# Designing a minibinder for a TusA family sulfurtransferase

The target is a sulfurtransferase of the TusA family.

Target sequence: MEADQTLDAKGLQCPMPLVKAQKAIKKMKSGEILKIVTNDSGSYSDIPAWAKTTGNKLIERKEEEGMYIFWIQKS

Starting minibinder: SFLDQAGNNPEARASIRRIYRRKMRQIEAVRRAAEAHGPGDPEFQDIAREVIAALRRKMRNEMMRAVREANQ

In silico complex, binder last:
Amino acid sequence: MEADQTLDAKGLQCPMPLVKAQKAIKKMKSGEILKIVTNDSGSYSDIPAWAKTTGNKLIERKEEEGMYIFWIQKS
Amino acid sequence: SFLDQAGNNPEARASIRRIYRRKMRQIEAVRRAAEAHGPGDPEFQDIAREVIAALRRKMRNEMMRAVREANQ
């Protein structure tokens, strides 16, 4: 899936992926898509919860070879 | 509280305490980062506030799940 911005959060543990994701999405325009790549298992549920809490939309979540990938659309 | 809702189920109460400790450590880490940035970085203070809100919501959802599973 295509994205307007990509955040590589591999190697980071919660809460750092959330901090970096929030920082990235604040700079984006409404409708743009942020792709987040993590390998922290806590992020699998934390990223969707963060998107919901901050009013942004989880478009897709997938797990691929030990990585967790999220596409978040900024409202 | 979620401990009250868990009643005397020791496994549910233990789960709720573990969830609280883990999530509070994560929240405190964000608070420490915000303190290091100081009041002169209001953009980071806003980021930290939003992340902490998300962590608190996740903590509540995990605790609700632990209570629901105990009542099955």

All structures and binding outcomes here are computational predictions, and none has been measured.

## Step 1: Q26L

The mutation Q26L, in helix 2 of the binder, ranks far lower than the starting design. The glutamine lies against C14, in a loop of the target. With leucine there, the complex cannot be modelled reliably, so there are no new contacts to examine. Leucine is similar in size but branched and unable to hydrogen bond through its side chain, so either the shape or the polarity of glutamine may matter. Q26 stays.

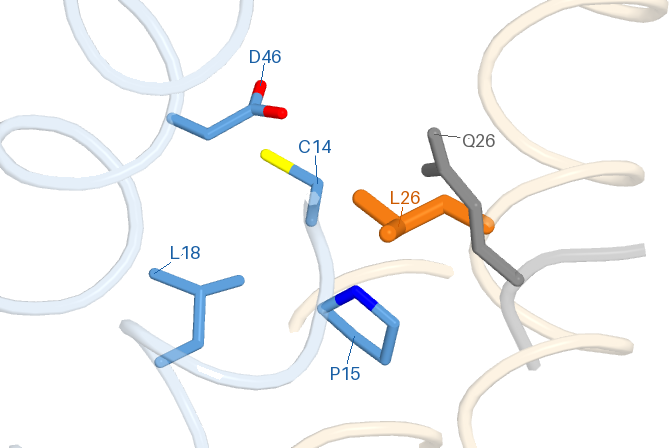
Q26L beside target C14, P15, L18 and D46, with the old side chain in gray, the new one in orange and target residues in blue. Dashes in these pictures mark polar contacts in a single prediction; the description keeps to bonds found in a majority of the models.

## Step 2: A29T

A29T, also in helix 2, brings a large predicted gain. Alanine and threonine both rest against target P15, so no new partner accounts for the result. One possibility is that the slightly bulkier threonine covers the proline ring more fully. T29 becomes part of the working design.

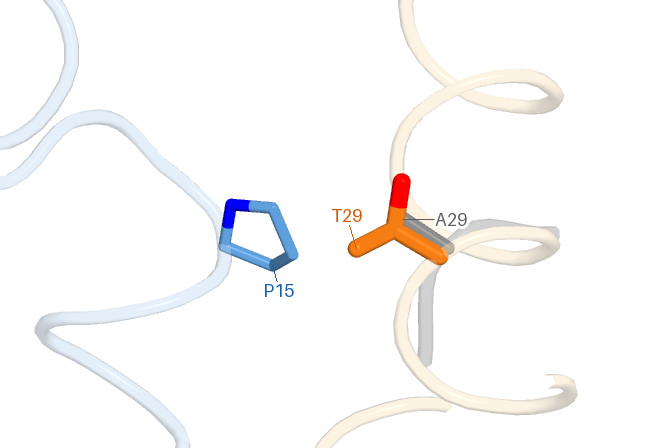
A29T next to target P15.

## Step 3: E50W

In helix 3, E50W is predicted to be strongly deleterious. The glutamate contacts target Q22, whereas the tryptophan meets target L18, D46, A49, W50 and T53, and the binder sits in a different pose. The large indole ring may favor this partly hydrophobic patch at the expense of the original arrangement. A residue can gain neighbors while the design as a whole gets worse. The working design keeps E50.

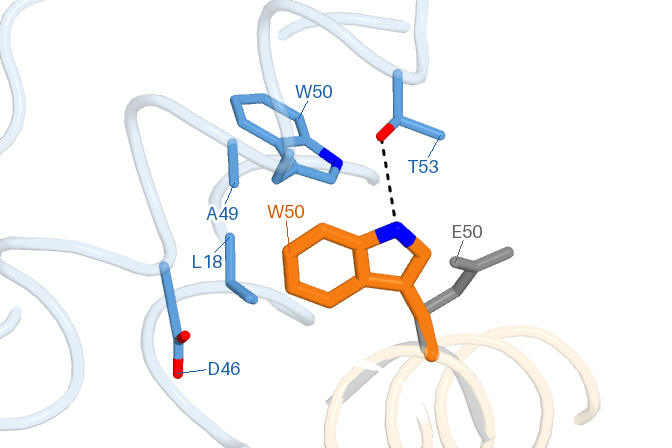
E50W with target L18, D46, A49, W50 and T53, the old binder superimposed on the new pose.

## Step 4: A54N

A54N, a turn further along helix 3, is far inferior by the score. The alanine fits against target W50 and T53, while the asparagine hydrogen bonds to T53 and leaves the tryptophan. Elsewhere, binder L55 loses target L18, binder V30 reaches target V19, and binder E50 trades its packing against target Q22 for a hydrogen bond. Binder R57 also moves away from the like charge of target K52.

Several of these changes look helpful, but they apparently do not make up for the lost nonpolar contacts. A small methyl group probably suits this spot better than an amide, which is costly to strip of water. A54 is retained.

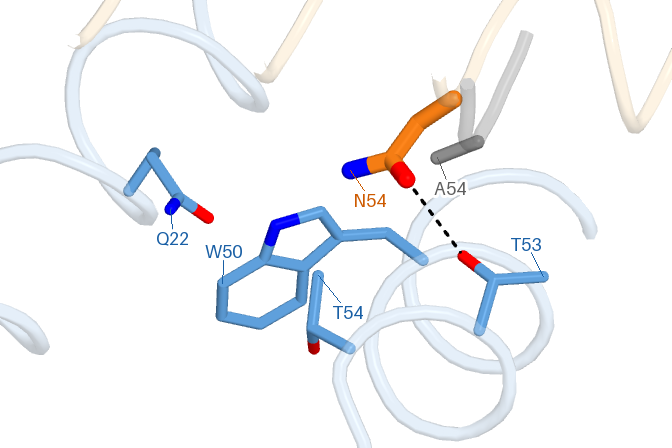
A54N with target Q22, W50, T53 and T54.

## Step 5: I47Q

I47Q, in helix 3, is predicted to weaken binding greatly. The isoleucine nestles among target Q22, K23 and K26, and the glutamine variant gives no trustworthy placement of the binder. Although these target residues have polar tips, their stems are hydrocarbon. Isoleucine probably lies along those stems, a role that glutamine would fill poorly. The mutation is dropped.

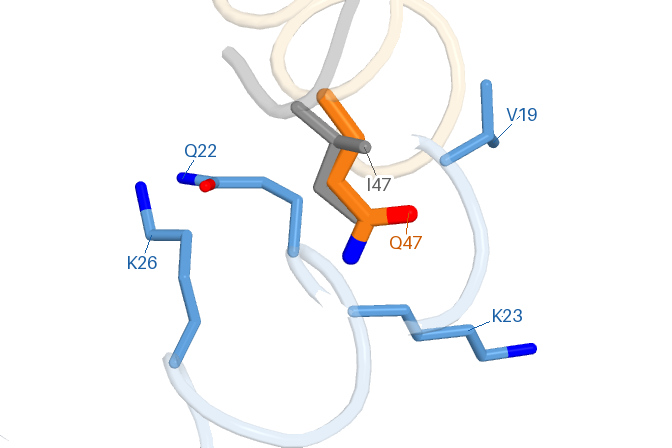
I47Q among target V19, Q22, K23 and K26.

## Step 6: L55W

A large predicted loss follows from L55W, in helix 3. The leucine contacts target L18, but with tryptophan the position of the binder becomes uncertain. Both side chains are hydrophobic, which suggests that the trouble is size: a rigid indole may not fit between the two proteins here. L55 stays.

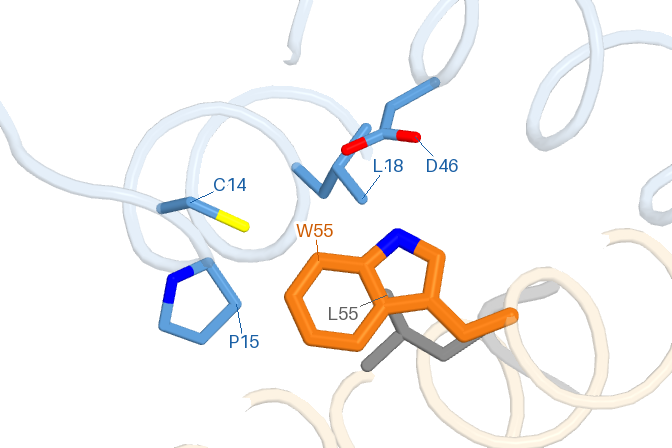
L55W near target C14, P15, L18 and D46.

## Step 7: Q26V

Q26V, back in helix 2, ranks far below the working design. The glutamine now touches both C14 and P15 of the target, and valine, like leucine before it, yields no dependable model of the complex. Since nonpolar replacements of different sizes both fare badly, the polar tip or unbranched reach of glutamine is probably what counts. Q26 is kept.

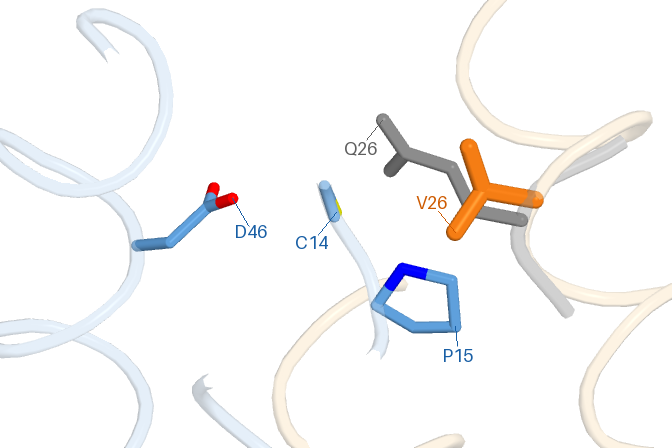
Q26V with target C14, P15 and D46.

## Step 8: K58M

K58M, in helix 3, is predicted to strengthen binding. The lysine hydrogen bonds to target S45 and lies against S45 and A49. Methionine gives up the serine and spreads across target L18, D46, A49, W50 and T53. A flexible, uncharged chain can plausibly settle into this patch without the cost of burying a charge.

The surrounding interface adjusts too. Target D46 gains a salt bridge from binder R22 and a hydrogen bond from binder Q26, and binder V30 meets target V19. In exchange, binder Q26, I47 and A54 lose touch with target C14, K26 and W50, respectively. The gain may reflect these shifts as well as the methionine's own contacts. M58 joins T29 in the working design.

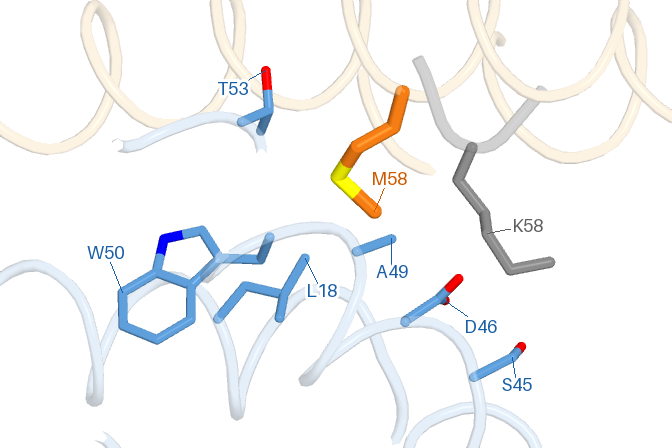
K58M with target L18, S45, D46, A49, W50 and T53.

## Step 9: R57I

The neighboring mutation R57I is predicted to be neutral. Arginine hydrogen bonds to the backbone and side chain of target T53. Isoleucine simply leans on that threonine, and binder M58 loses contact with target L18. The hydrogen bonds may be worth little in competition with water, or the new packing may offset their loss. R57 remains.

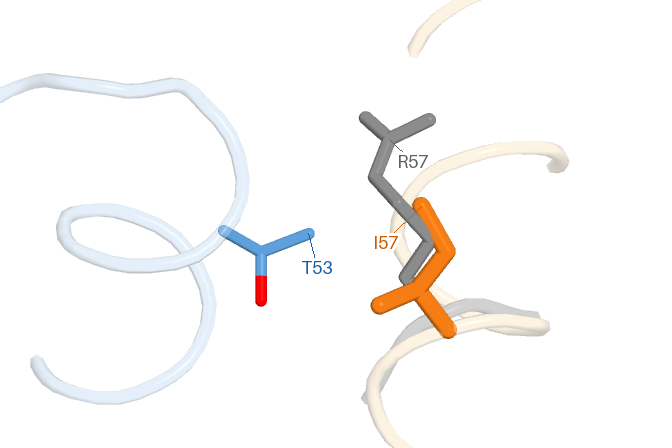
R57I beside target T53.

## Step 10: L55V

L55V ranks about level with the working design. At this point the leucine only grazes target P15 and L18, and valine keeps a faint contact with L18. Together with L55W, this suggests that the position tolerates a smaller side chain but has little room for a much larger one. The leucine is kept.

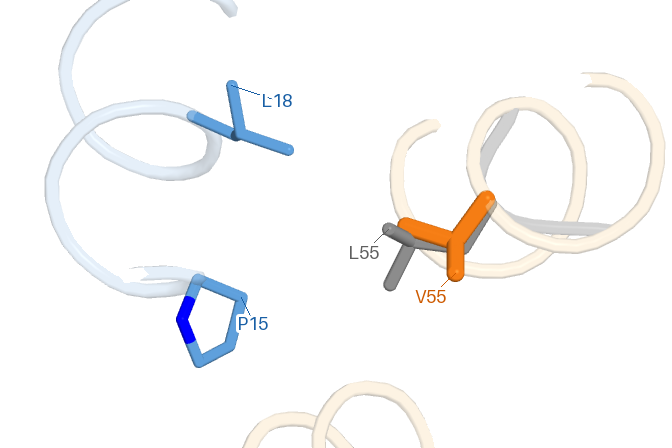
L55V near target P15 and L18.

## Step 11: N9S

N9S, in a binder loop, brings neither a predicted gain nor a loss. Neither residue makes lasting contact with the target, and both are small, polar and common in loops, so little change is unsurprising. N9 stays.

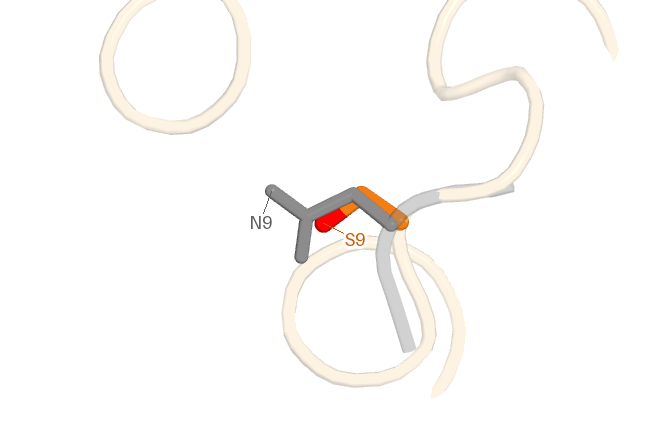
N9S, with no target residue near enough to show.

## Step 12: R22K

R22K, in helix 2, leaves the ranking essentially unchanged. Arginine forms a salt bridge with target D46, while lysine, despite its matching charge, finds no stable partner. This bridge therefore seems dispensable, perhaps because binder K23 and Q26 also engage that aspartate. The working design retains R22.

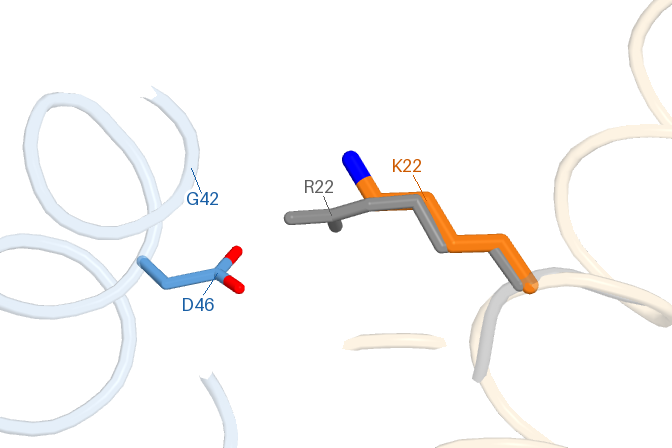
R22K with target G42 and D46.

## Step 13: E62R

The charge reversal E62R, in helix 3, is neutral by the score. The glutamate sits near target D46, which is also negative. Arginine removes that pairing but forms no persistent contact of its own. The apparent repulsion is probably mild, as it often is when water screens the charges. The mutation is not carried forward.

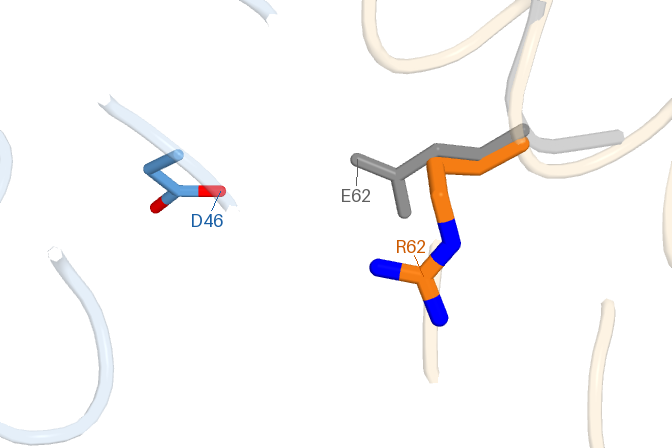
E62R near target D46.

## Step 14: R31L

With R31L, in helix 2, the design ranks much as before. Neither side chain engages the target consistently, which probably explains why replacing a charge with a hydrophobic group matters so little. R31 is kept.

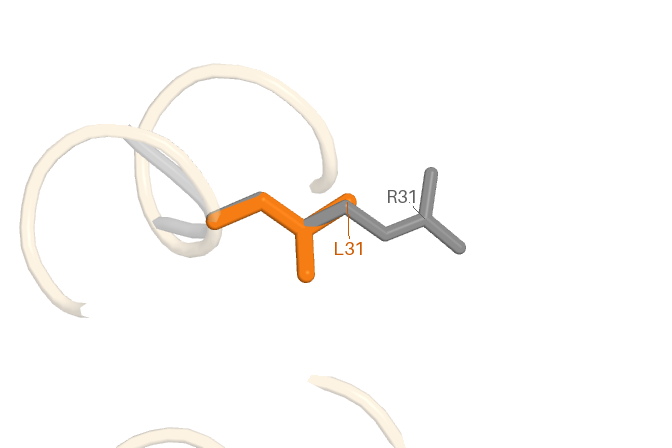
R31L, with no target residue close enough to appear.

## Step 15: E50T

E50T is predicted to leave binding about the same. The glutamate lies against target Q22 and K26, with a hydrogen bond to the first and a salt bridge to the second. The shorter threonine keeps only the packing against Q22. Meanwhile the binder's own D46 forms a salt bridge with target K26, which may compensate.

Further along helix 3, binder R57 exchanges its hydrogen bond to the side chain of target T53 for packing, and binder M58 loses target L18 and T53. Glutamate thus appears replaceable, and the loss with E50W more likely comes from adding tryptophan than from removing the charge. E50 stays.

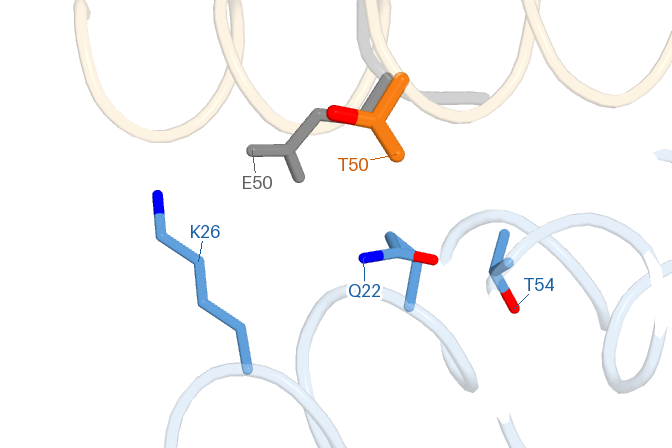
E50T with target Q22, K26 and T54.

## Step 16: M63I

M63I, in helix 3, makes no appreciable difference by the score. It exchanges one hydrophobic side chain for another, and neither has sustained contact with the target. M63 remains.

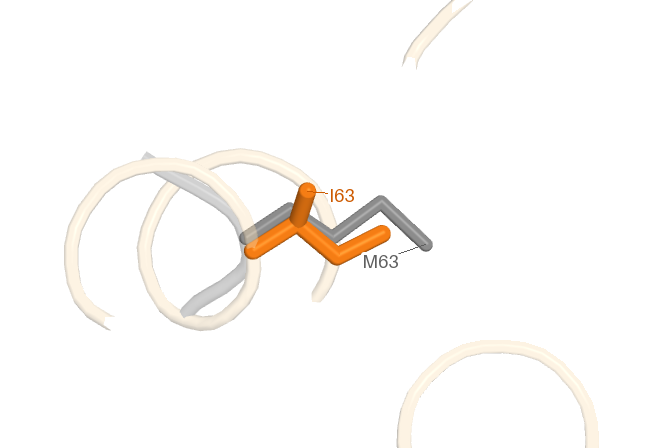
M63I, with no target residue within drawing range.

## Step 17: E62K

E62K is predicted to be neutral. Lysine removes the negative charge near target D46 but only brushes target S45. As with arginine, no steady salt bridge appears, which supports the view that charge at this position contributes little. E62 is retained.

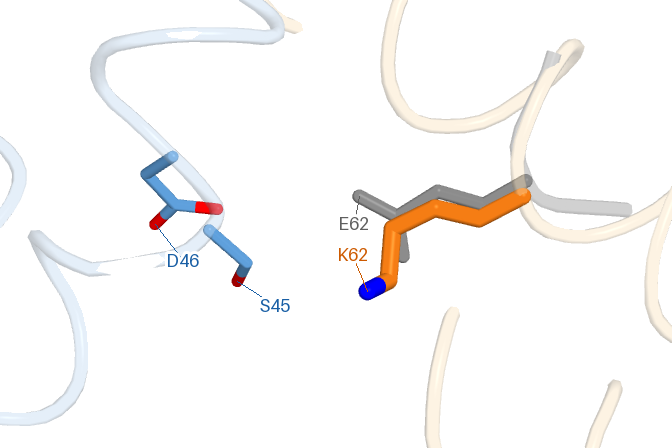
E62K near target S45 and D46.

## The resulting design

The best design of the series is the one from step 8, carrying A29T and K58M. It ranks far higher than the start, and its interface is predicted with confidence.

Final sequence: SFLDQAGNNPEARASIRRIYRRKMRQIETVRRAAEAHGPGDPEFQDIAREVIAALRRMMRNEMMRAVREANQ

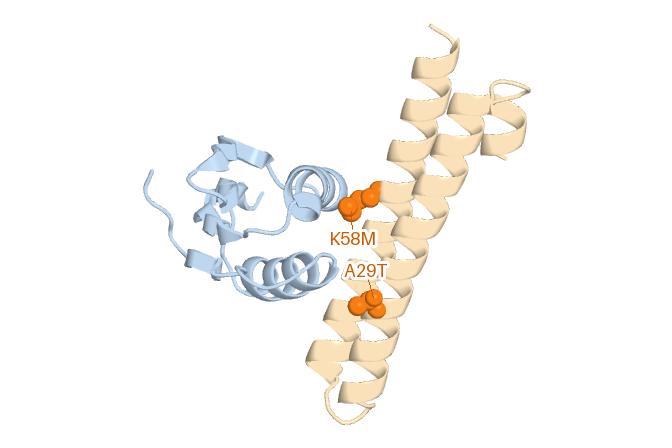
The whole final complex, with the target in pale blue, the binder in pale orange and the side chains changed by A29T and K58M as orange spheres.

## What this target wants from a binder

The predictions favor a pair of helices that covers the target's nonpolar surface around P15, L18, V19 and W50. On binder helix 2, threonine at 29 is much preferred to alanine against target P15, and glutamine at 26 is much preferred to leucine or valine between target P15 and D46. On helix 3, the predictions favor a hydrophobic isoleucine at 47 against target Q22 and K23, and a flexible, uncharged methionine at 58 on the patch around target A49 and W50. Binder V30, F44 and V51 complete the modelled nonpolar core, though no mutation tests them.

The polar rim appears more forgiving. The salt bridges and hydrogen bonds of binder R22, E50 and R57 can be given up one residue at a time with little predicted effect, and reversing the charge at 62 gains nothing. The salt bridges from binder K23 to target D46 and from binder E43 to target K27 are untested.

The changes to avoid, according to the predictions, are branched nonpolar residues at binder position 26, a polar amide in place of I47 or A54, and tryptophan at 50 or 55, where smaller replacements are tolerated.